Mutational analysis of a nanobody designed against a DUF952 protein

The target was a DUF952 domain-containing protein from Bacillota.

Target sequence: MILHCIKKIDWEDRKNKTSWGEEELAKDGFIHCSTIELFWRVTKFFEEVEDELVILCIDEDQLDSEVVYEDTENTGKLFPHVYGLINNDAVVDVLPYLRDEEGQYIKNKEFIEFEDE

Starting nanobody, numbered sequentially along the chain: QVQLVESGGALVQPGGSLRLSCAASGFTDDVIATSWYRQAPGKEREWVAAIIWEDDATSYEDSVKGRFTISRDDARNTVYLQMNSLKPEDTAVYYCARVDIEGGRARKYWGQGTQVTVSS

Structure prediction before any mutation:
């Protein structure tokens, strides 16, 4: 299971497509994802995003594109990067990105059994 | 292999215009996008603009919106960046990059860069 977080409005534009991710590929050469255990590390990038966000839960075994676990940001952790488009039949769940009143990330109940790394 | 060659960089006065070109050779069937990046001395390379091959959708970094226009000419296998109302802060080496799908994997190709200098 790998996770990708985007604005809900962007997901509404993509959810009926066969695949997506052209803009992410154009900017980065791959699509940034996370594991459940590492996701708390990337929530800082969403702190200033006031838009409603969703978490896409992706079964990497159903992806058509290669997934490479690598550390391109010098974090000391290997993050999954998708080298190609994401086919929507690999998206197995869509969860809300939860925030408290101060805008801080709240871990989804579906993720509670996974320890943060 | 895809090769990209940028051209059109020059010294220009503030308020001036330039058109950059990114000529591609070694064409593949599955082009995803072409982008322009720039790198000022002592700074990290930053994304400037992109054009998506499927629908010609364009996007721009906020500081260049309304001044820069990305376009393509398929007959010449070339992508352009029209830069208007140039400012000293636009001074940088400009790079094009292209993402193709090859054998089921995205691959990113870079050009060599072309220098743009905006100075009075």
């Amino acid at each position: 299971m790998i996770l990708h977080c985007i604005k809900k409005i962007d997901w509404e534009d993509r959810k009926n497509k066969t695949s997506w991710g052209e803009e992410e590929l154009a900017k980065d050469g791959f699509i940034h994802c996370s594991t459940i255990e590492l996701f708390w590390r990337v929530t800082k990038f969403f702190e200033e995003v006031e838009d409603e966000l969703v978490i896409l839960c992706i079964d990497e075994d159903q992806l058509d594109s290669e997934v490479v676990y690598e550390d391109t940001e010098n974090t000391g952790k290997l993050f999954p990067h998708v080298y190609g488009l994401i086919n929507n039949d690999a998206v197995v769940d869509v969860l809300p990105y939860l925030r408290d009143e101060e805008g801080q990330y709240i871990k989804n109940k579906e993720f509670i059994e996974f320890e943060d790394e | 292999q895809v090769q990209l060659v940028e051209s059109g960089g020059a010294l220009v006065q503030p308020g001036g215009s330039l058109r950059l070109s990114c000529a591609a050779s070694g064409f593949t069937d599955d082009v995803i996008a072409t982008s322009w990046y720039r790198q000022a001395p002592g700074k990290e390379r930053e994304w400037v603009a992109a054009i998506i091959w499927e629908d010609d959708a364009t996007s721009y970094e906020d500081s260049v919106k309304g001044r820069f226009t990305i376009s393509r000419d398929d007959a010449r296998n070339t992508v352009y960046l029209q830069m208007n109302s140039l400012k000293p802060e636009d001074t940088a080496v400009y790079y094009c990059a292209r993402v193709d799908i090859e054998g089921g994997r995205a691959r990113k190709y870079w050009g060599q860069g072309t220098q743009v200098t905006v100075s009075s």

All structures and statements about binding below came from computation, and none was measured experimentally.

Round 1 tested I52H in CDR2, where the isoleucine lay against target helix residues E22 and E23. By the model, the variant was far less likely to bind, and the starting design remained the baseline. No reliable pose emerged, but histidine may have been a poor substitute for an aliphatic group resting on the nonpolar stems of the glutamates.

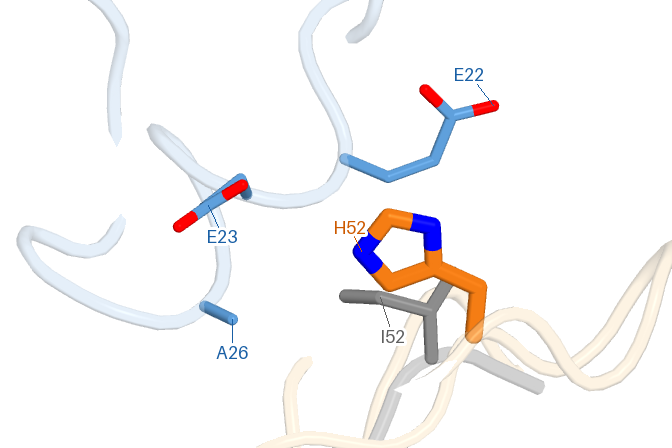
I52H near target E22, E23 and A26, with the old side chain in gray, the new one in orange and target residues in blue. Here and below, any dashes link polar atoms that lie close in one sampled model; a bond that most other predictions lack is treated as absent in the text.

Round 2 introduced I32V/G104N. I32 in CDR1 contacted target E22 and L25, while G104 in CDR3 only grazed target D64, S65, E66 and Y83. The pair was predicted to be more likely to bind and became the baseline. V32 kept both contacts, and N104 formed a main-chain hydrogen bond with the backbone of target E66. Replacing a flexible glycine may have steadied the loop, although neither mutation was tested alone.

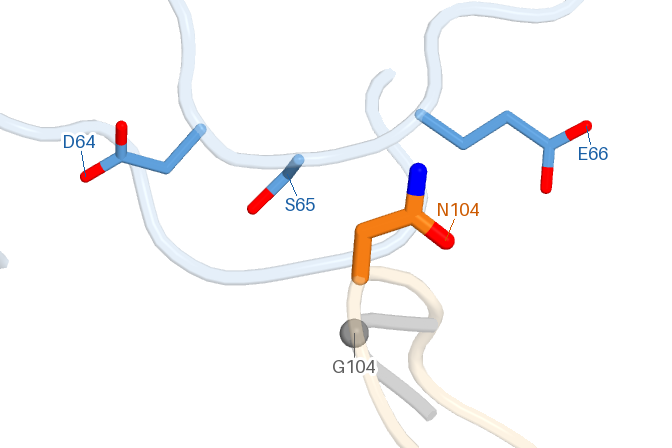
G104N beside target D64, S65 and E66.

Round 3 applied A33Y/N104G to a CDR1 alanine resting on target A26 and the asparagine bonded to target E66. The model rated this variant far less likely to bind than the baseline and could not place it with confidence. Tyrosine may have been too large for the space beside the helix, but its effect could not be separated from the return to glycine.

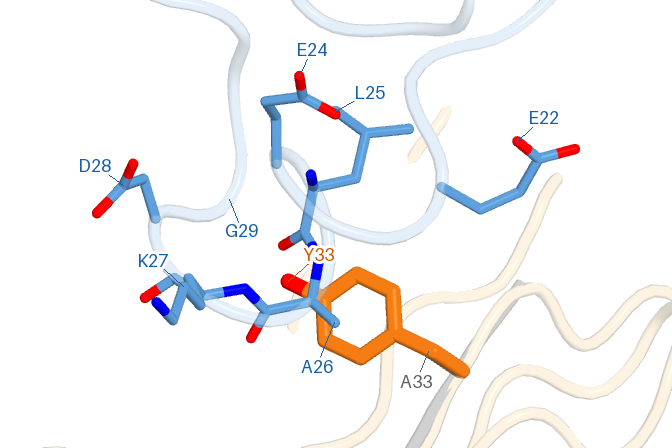
A33Y laid onto the earlier pose, with target E22 and E24 through G29.

In round 4, D100V replaced a CDR3 aspartate that had no persistent target contact. The result was more likely to bind, according to the model, and was carried forward. V100 made no persistent contact either, so direct interactions did not explain the gain. Removing a negative charge may have suited this acidic target.

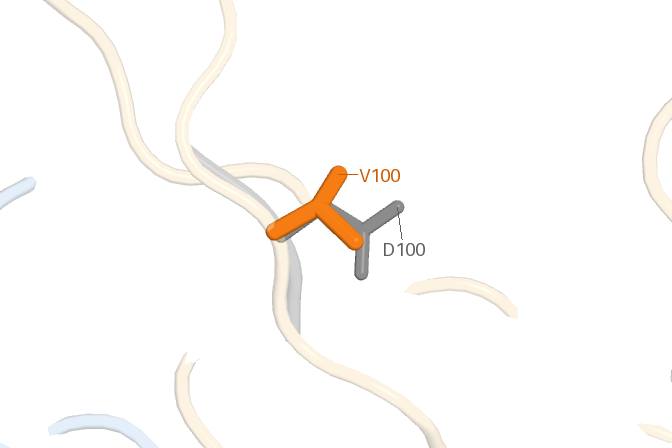
D100V, with no target residue close enough to draw.

Round 5 tested K108R in CDR3. The lysine had bonded to the backbone of target K27 in the starting design, but in the baseline it only brushed target residues L25 through G29. The model judged the variant more likely to bind, making it the new baseline. R108 hydrogen-bonded to the backbone of target D28 and lay against target G29. Its broad guanidinium group, with several hydrogen-bond donors, probably reached the backbone at the helix end more readily.

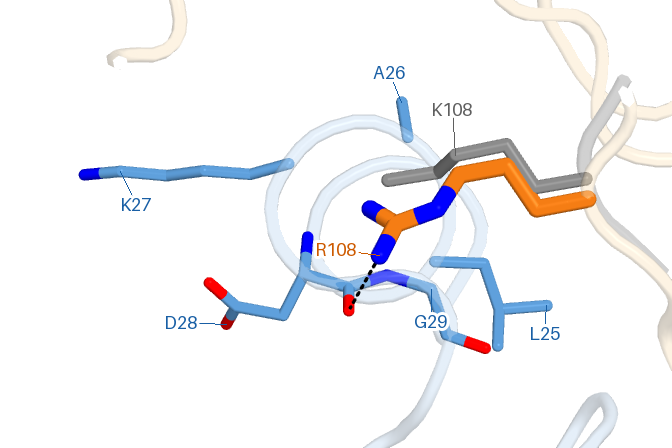
K108R alongside target L25, A26, K27, D28 and G29.

Round 6 combined W53Y/D56G at two CDR2 positions without lasting target contacts. The predicted likelihood of binding was essentially unchanged, and the baseline was kept. Neither new residue engaged the target, and the result suggested that removing an acidic side chain was not always enough to help.

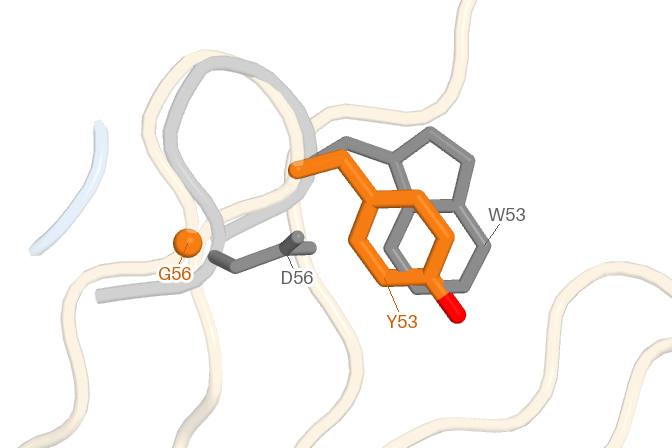
W53Y/D56G, with no target residue within drawing range.

Round 7 introduced D29G/R107Y in CDR1 and CDR3, where neither original residue touched the target consistently. This design was more likely to bind, by the model, and both mutations were retained. The new residues also lacked steady contacts, but binder I101 now rested against target L85. A shift in the loops could have produced that contact, though it could not be assigned to either mutation.

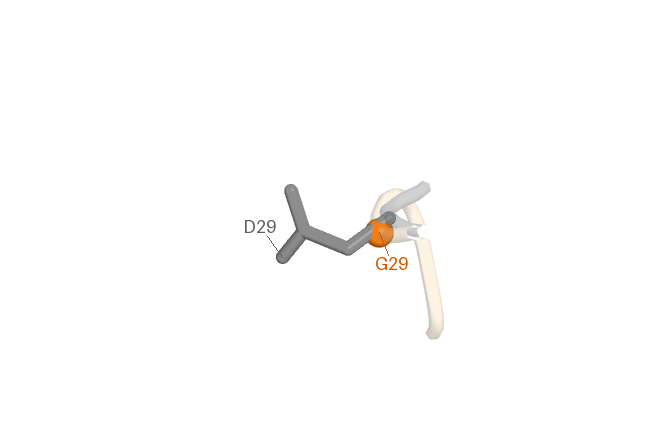
Binder mutation D29G, with no target residue near enough to show.

Round 8 tested N104Y/A106R in CDR3. N104 paired with the backbone of target E66, while A106 touched target L25 and shared a backbone hydrogen bond with target Y83. Binding became far less likely in the model. The nanobody adopted a different pose, with Y104 skimming target E60 and D61. R106 contacted target E66 and V68, forming a salt bridge to the former and a backbone bond to target Y69. These interactions apparently did not compensate for losing the original arrangement.

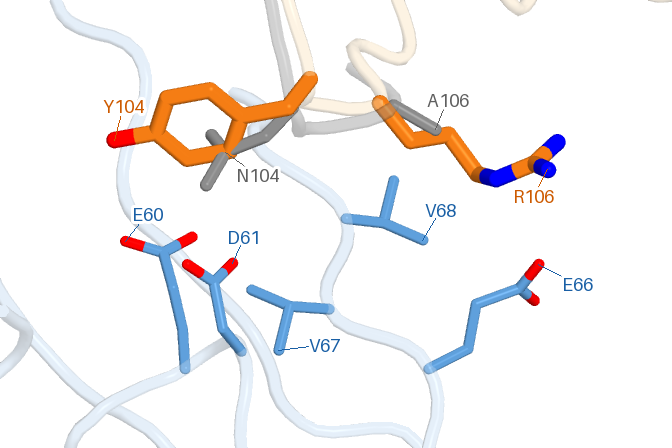
N104Y/A106R with the old binder laid onto the new pose, near target E60, D61, E66, V67 and V68.

Round 9 made the single mutation A106F at the alanine that touched target L25 and bonded to target Y83. The model found it far less likely to bind. F106 contacted target L25, G29, Y83 and G84, but its backbone bond was gone. Binder V32 also lost target L25, and target E66 lost both its backbone bond to binder N104 and its packing with binder R105. The bulky ring probably wedged the loop away from the target.

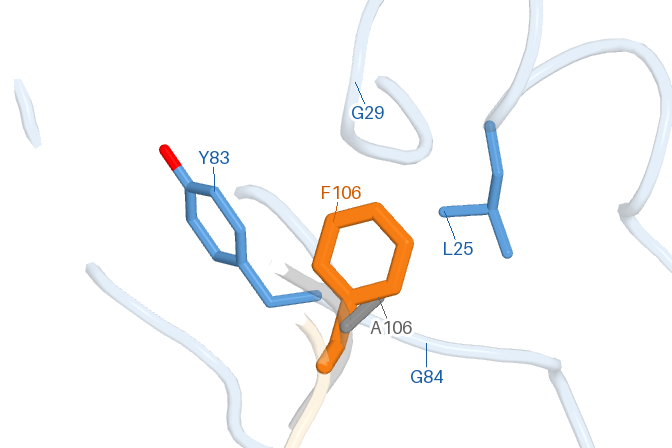
A106F among target L25, G29, Y83 and G84.

In round 10, A106M/R108L changed the same alanine, beside target L25 and Y83, and the arginine that engaged target D28 and G29. The variant was computed to be less likely to bind. M106 touched target L25, Y83 and G84 without the backbone bond, and L108 had no stable contact. Binder N104 gained packing against target D64, but the V32, N104 and R105 interactions lost in round 9 disappeared again. This was consistent with crowding at position 106, while leucine could not supply the arginine's side-chain hydrogen bond.

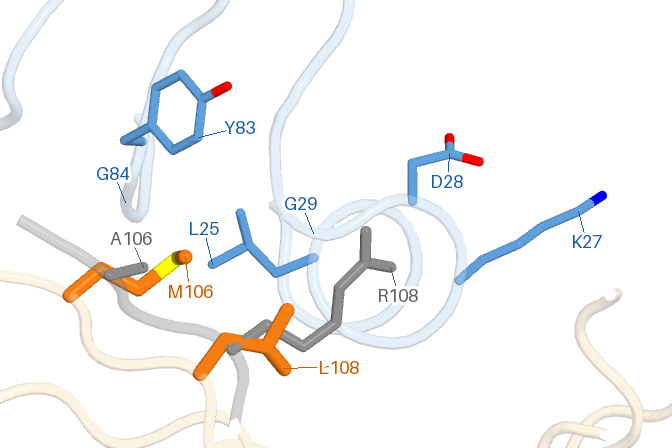
A106M/R108L with target L25, K27, D28, G29, Y83 and G84.

Round 11 applied I52K/A106L to the isoleucine on target E22 and E23 and the alanine on target L25 and Y83. By the model, this pair was far less likely to bind. The pose changed, with L106 contacting target E66 and V68 and pairing with the backbone of target Y69. K52 found no steady partner despite its charge being complementary to the glutamates. Lost packing at 52 and added bulk at 106 were both plausible causes.

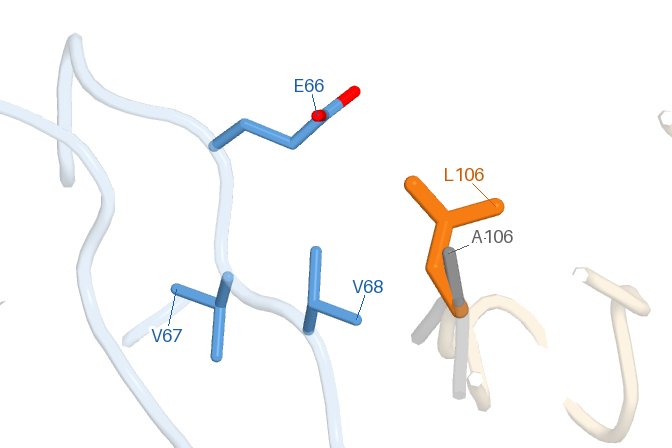
A106L near target E66, V67 and V68, with the old binder laid onto the new pose.

Round 12 tested S35K/A106Q. S35 in CDR1 hydrogen-bonded to the backbone of target A26, and A106 met target L25 and Y83. The prediction was a design far less likely to bind. In an altered pose, K35 had no lasting contact, while Q106 touched and hydrogen-bonded to target E66 and paired with the backbone of target Y69. Either longer side chain may have prevented the original close approach.

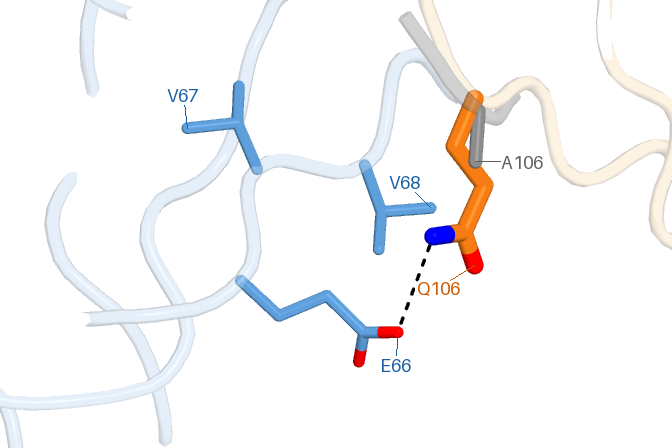
A106Q beside target E66, V67 and V68, with the old binder superimposed on the new pose.

Round 13 introduced N104G/R108K, restoring the starting residues at positions bonded to the backbones of target E66 and D28, respectively. The model considered this variant far less likely to bind. G104 made only glancing contacts, K108 bonded to the backbone of target K27, and binder A106 lost its packing against target L25. The result agreed with rounds 2 and 5 without showing which reversion cost more.

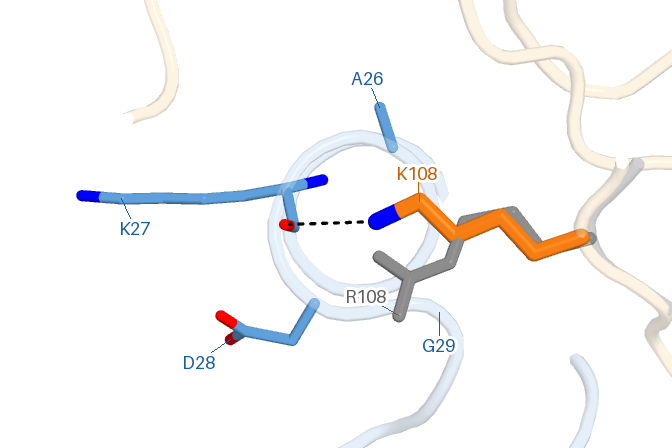
R108K next to target A26, K27, D28 and G29.

In round 14, N104H replaced the asparagine paired with the backbone of target E66. The variant was about as likely to bind as the baseline, by the model, and was not adopted. H104 preserved that bond and added another to the backbone of target D64. The extra bond brought no evident benefit, suggesting that the shared main-chain pairing mattered more.

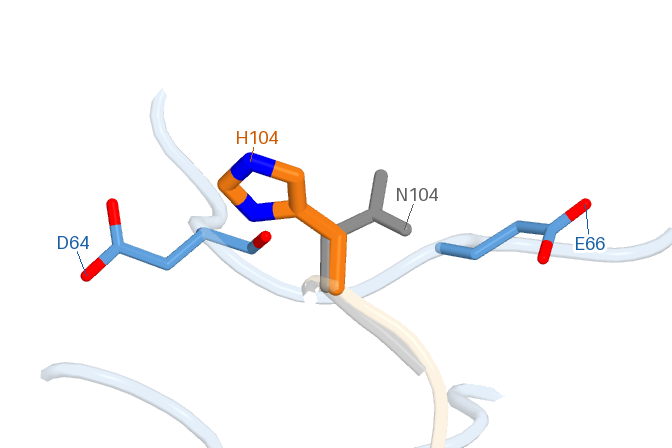
N104H with target D64 and E66.

Round 15 combined I52N/N104S, altering the residue against target E22 and E23 and the one bonded to target E66. Modelled binding was far less likely. S104 retained the backbone bond, whereas N52 touched target E22 alone. Reduced nonpolar packing at 52 would fit rounds 1 and 11, although a contribution from serine could not be excluded.

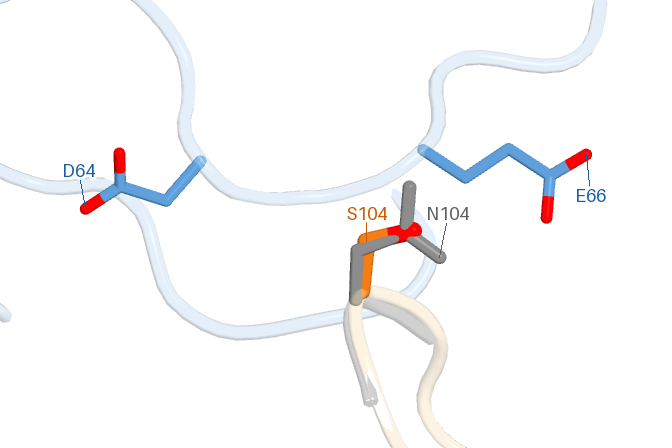
N104S beside target D64 and E66.

Round 16 tested R105K/R108H. R105 lay against target E66 and Y83 and formed a salt bridge with that glutamate, while R108 engaged target D28 and G29. The model rated the pair far less likely to bind. K105 kept the same kinds of contact, but H108 retained only the packing against target G29, and binder V32 lost target L25. The missing bond to target D28 was a plausible cause, though the lysine may also have contributed.

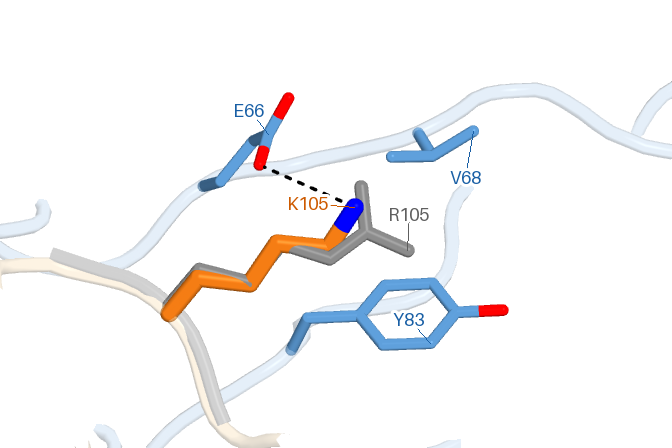
R105K near target E66, V68 and Y83.

The best design overall was the baseline established in round 7, carrying D29G/I32V/D100V/G104N/R107Y/K108R. By the model, it was far more likely to bind than the starting nanobody, and its interface was predicted with confidence.

Final sequence: QVQLVESGGALVQPGGSLRLSCAASGFTGDVVATSWYRQAPGKEREWVAAIIWEDDATSYEDSVKGRFTISRDDARNTVYLQMNSLKPEDTAVYYCARVVIEGNRAYRYWGQGTQVTVSS

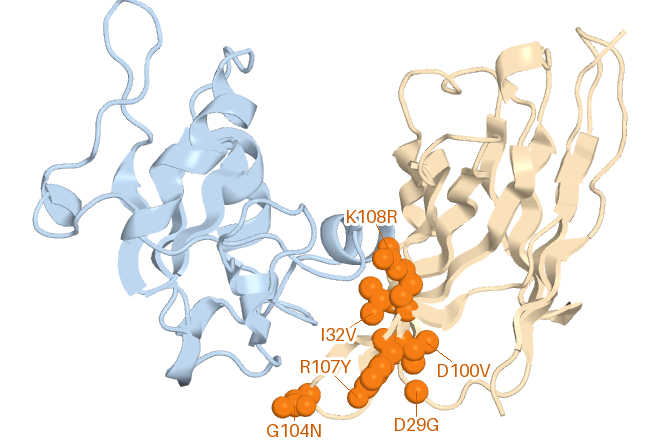
The whole final complex, with the target in pale blue, the binder in pale orange and side chains that differ from the start as orange spheres.

Overall, the predictions favored a binder that engaged both the target helix spanning E22 to D28 and the target loops around E66 and Y83. Along the helix, binder V32, A33, W47, I52 and V99 supplied nonpolar packing, while S35, Y37 and R108 hydrogen-bonded to the target backbone. Isoleucine was preferred at 52 and arginine at 108. Against the loops, the favored CDR3 had I101 on target L85, asparagine or histidine at 104 pairing with the backbone of target E66, and a positively charged R105 bridging to that glutamate. A small alanine at 106 appeared to permit backbone pairing with target Y83. Away from direct contacts, valine was preferred to aspartate at binder position 100.

The predictions disfavored larger side chains at binder position 106, polar or charged replacements at 52, and loss of R108. Bulk at 33 or 35 and lysine at 105 were also suspect, although each was tested only alongside another mutation. Preserving the close fit to the target backbone appeared to matter more than adding side-chain contacts.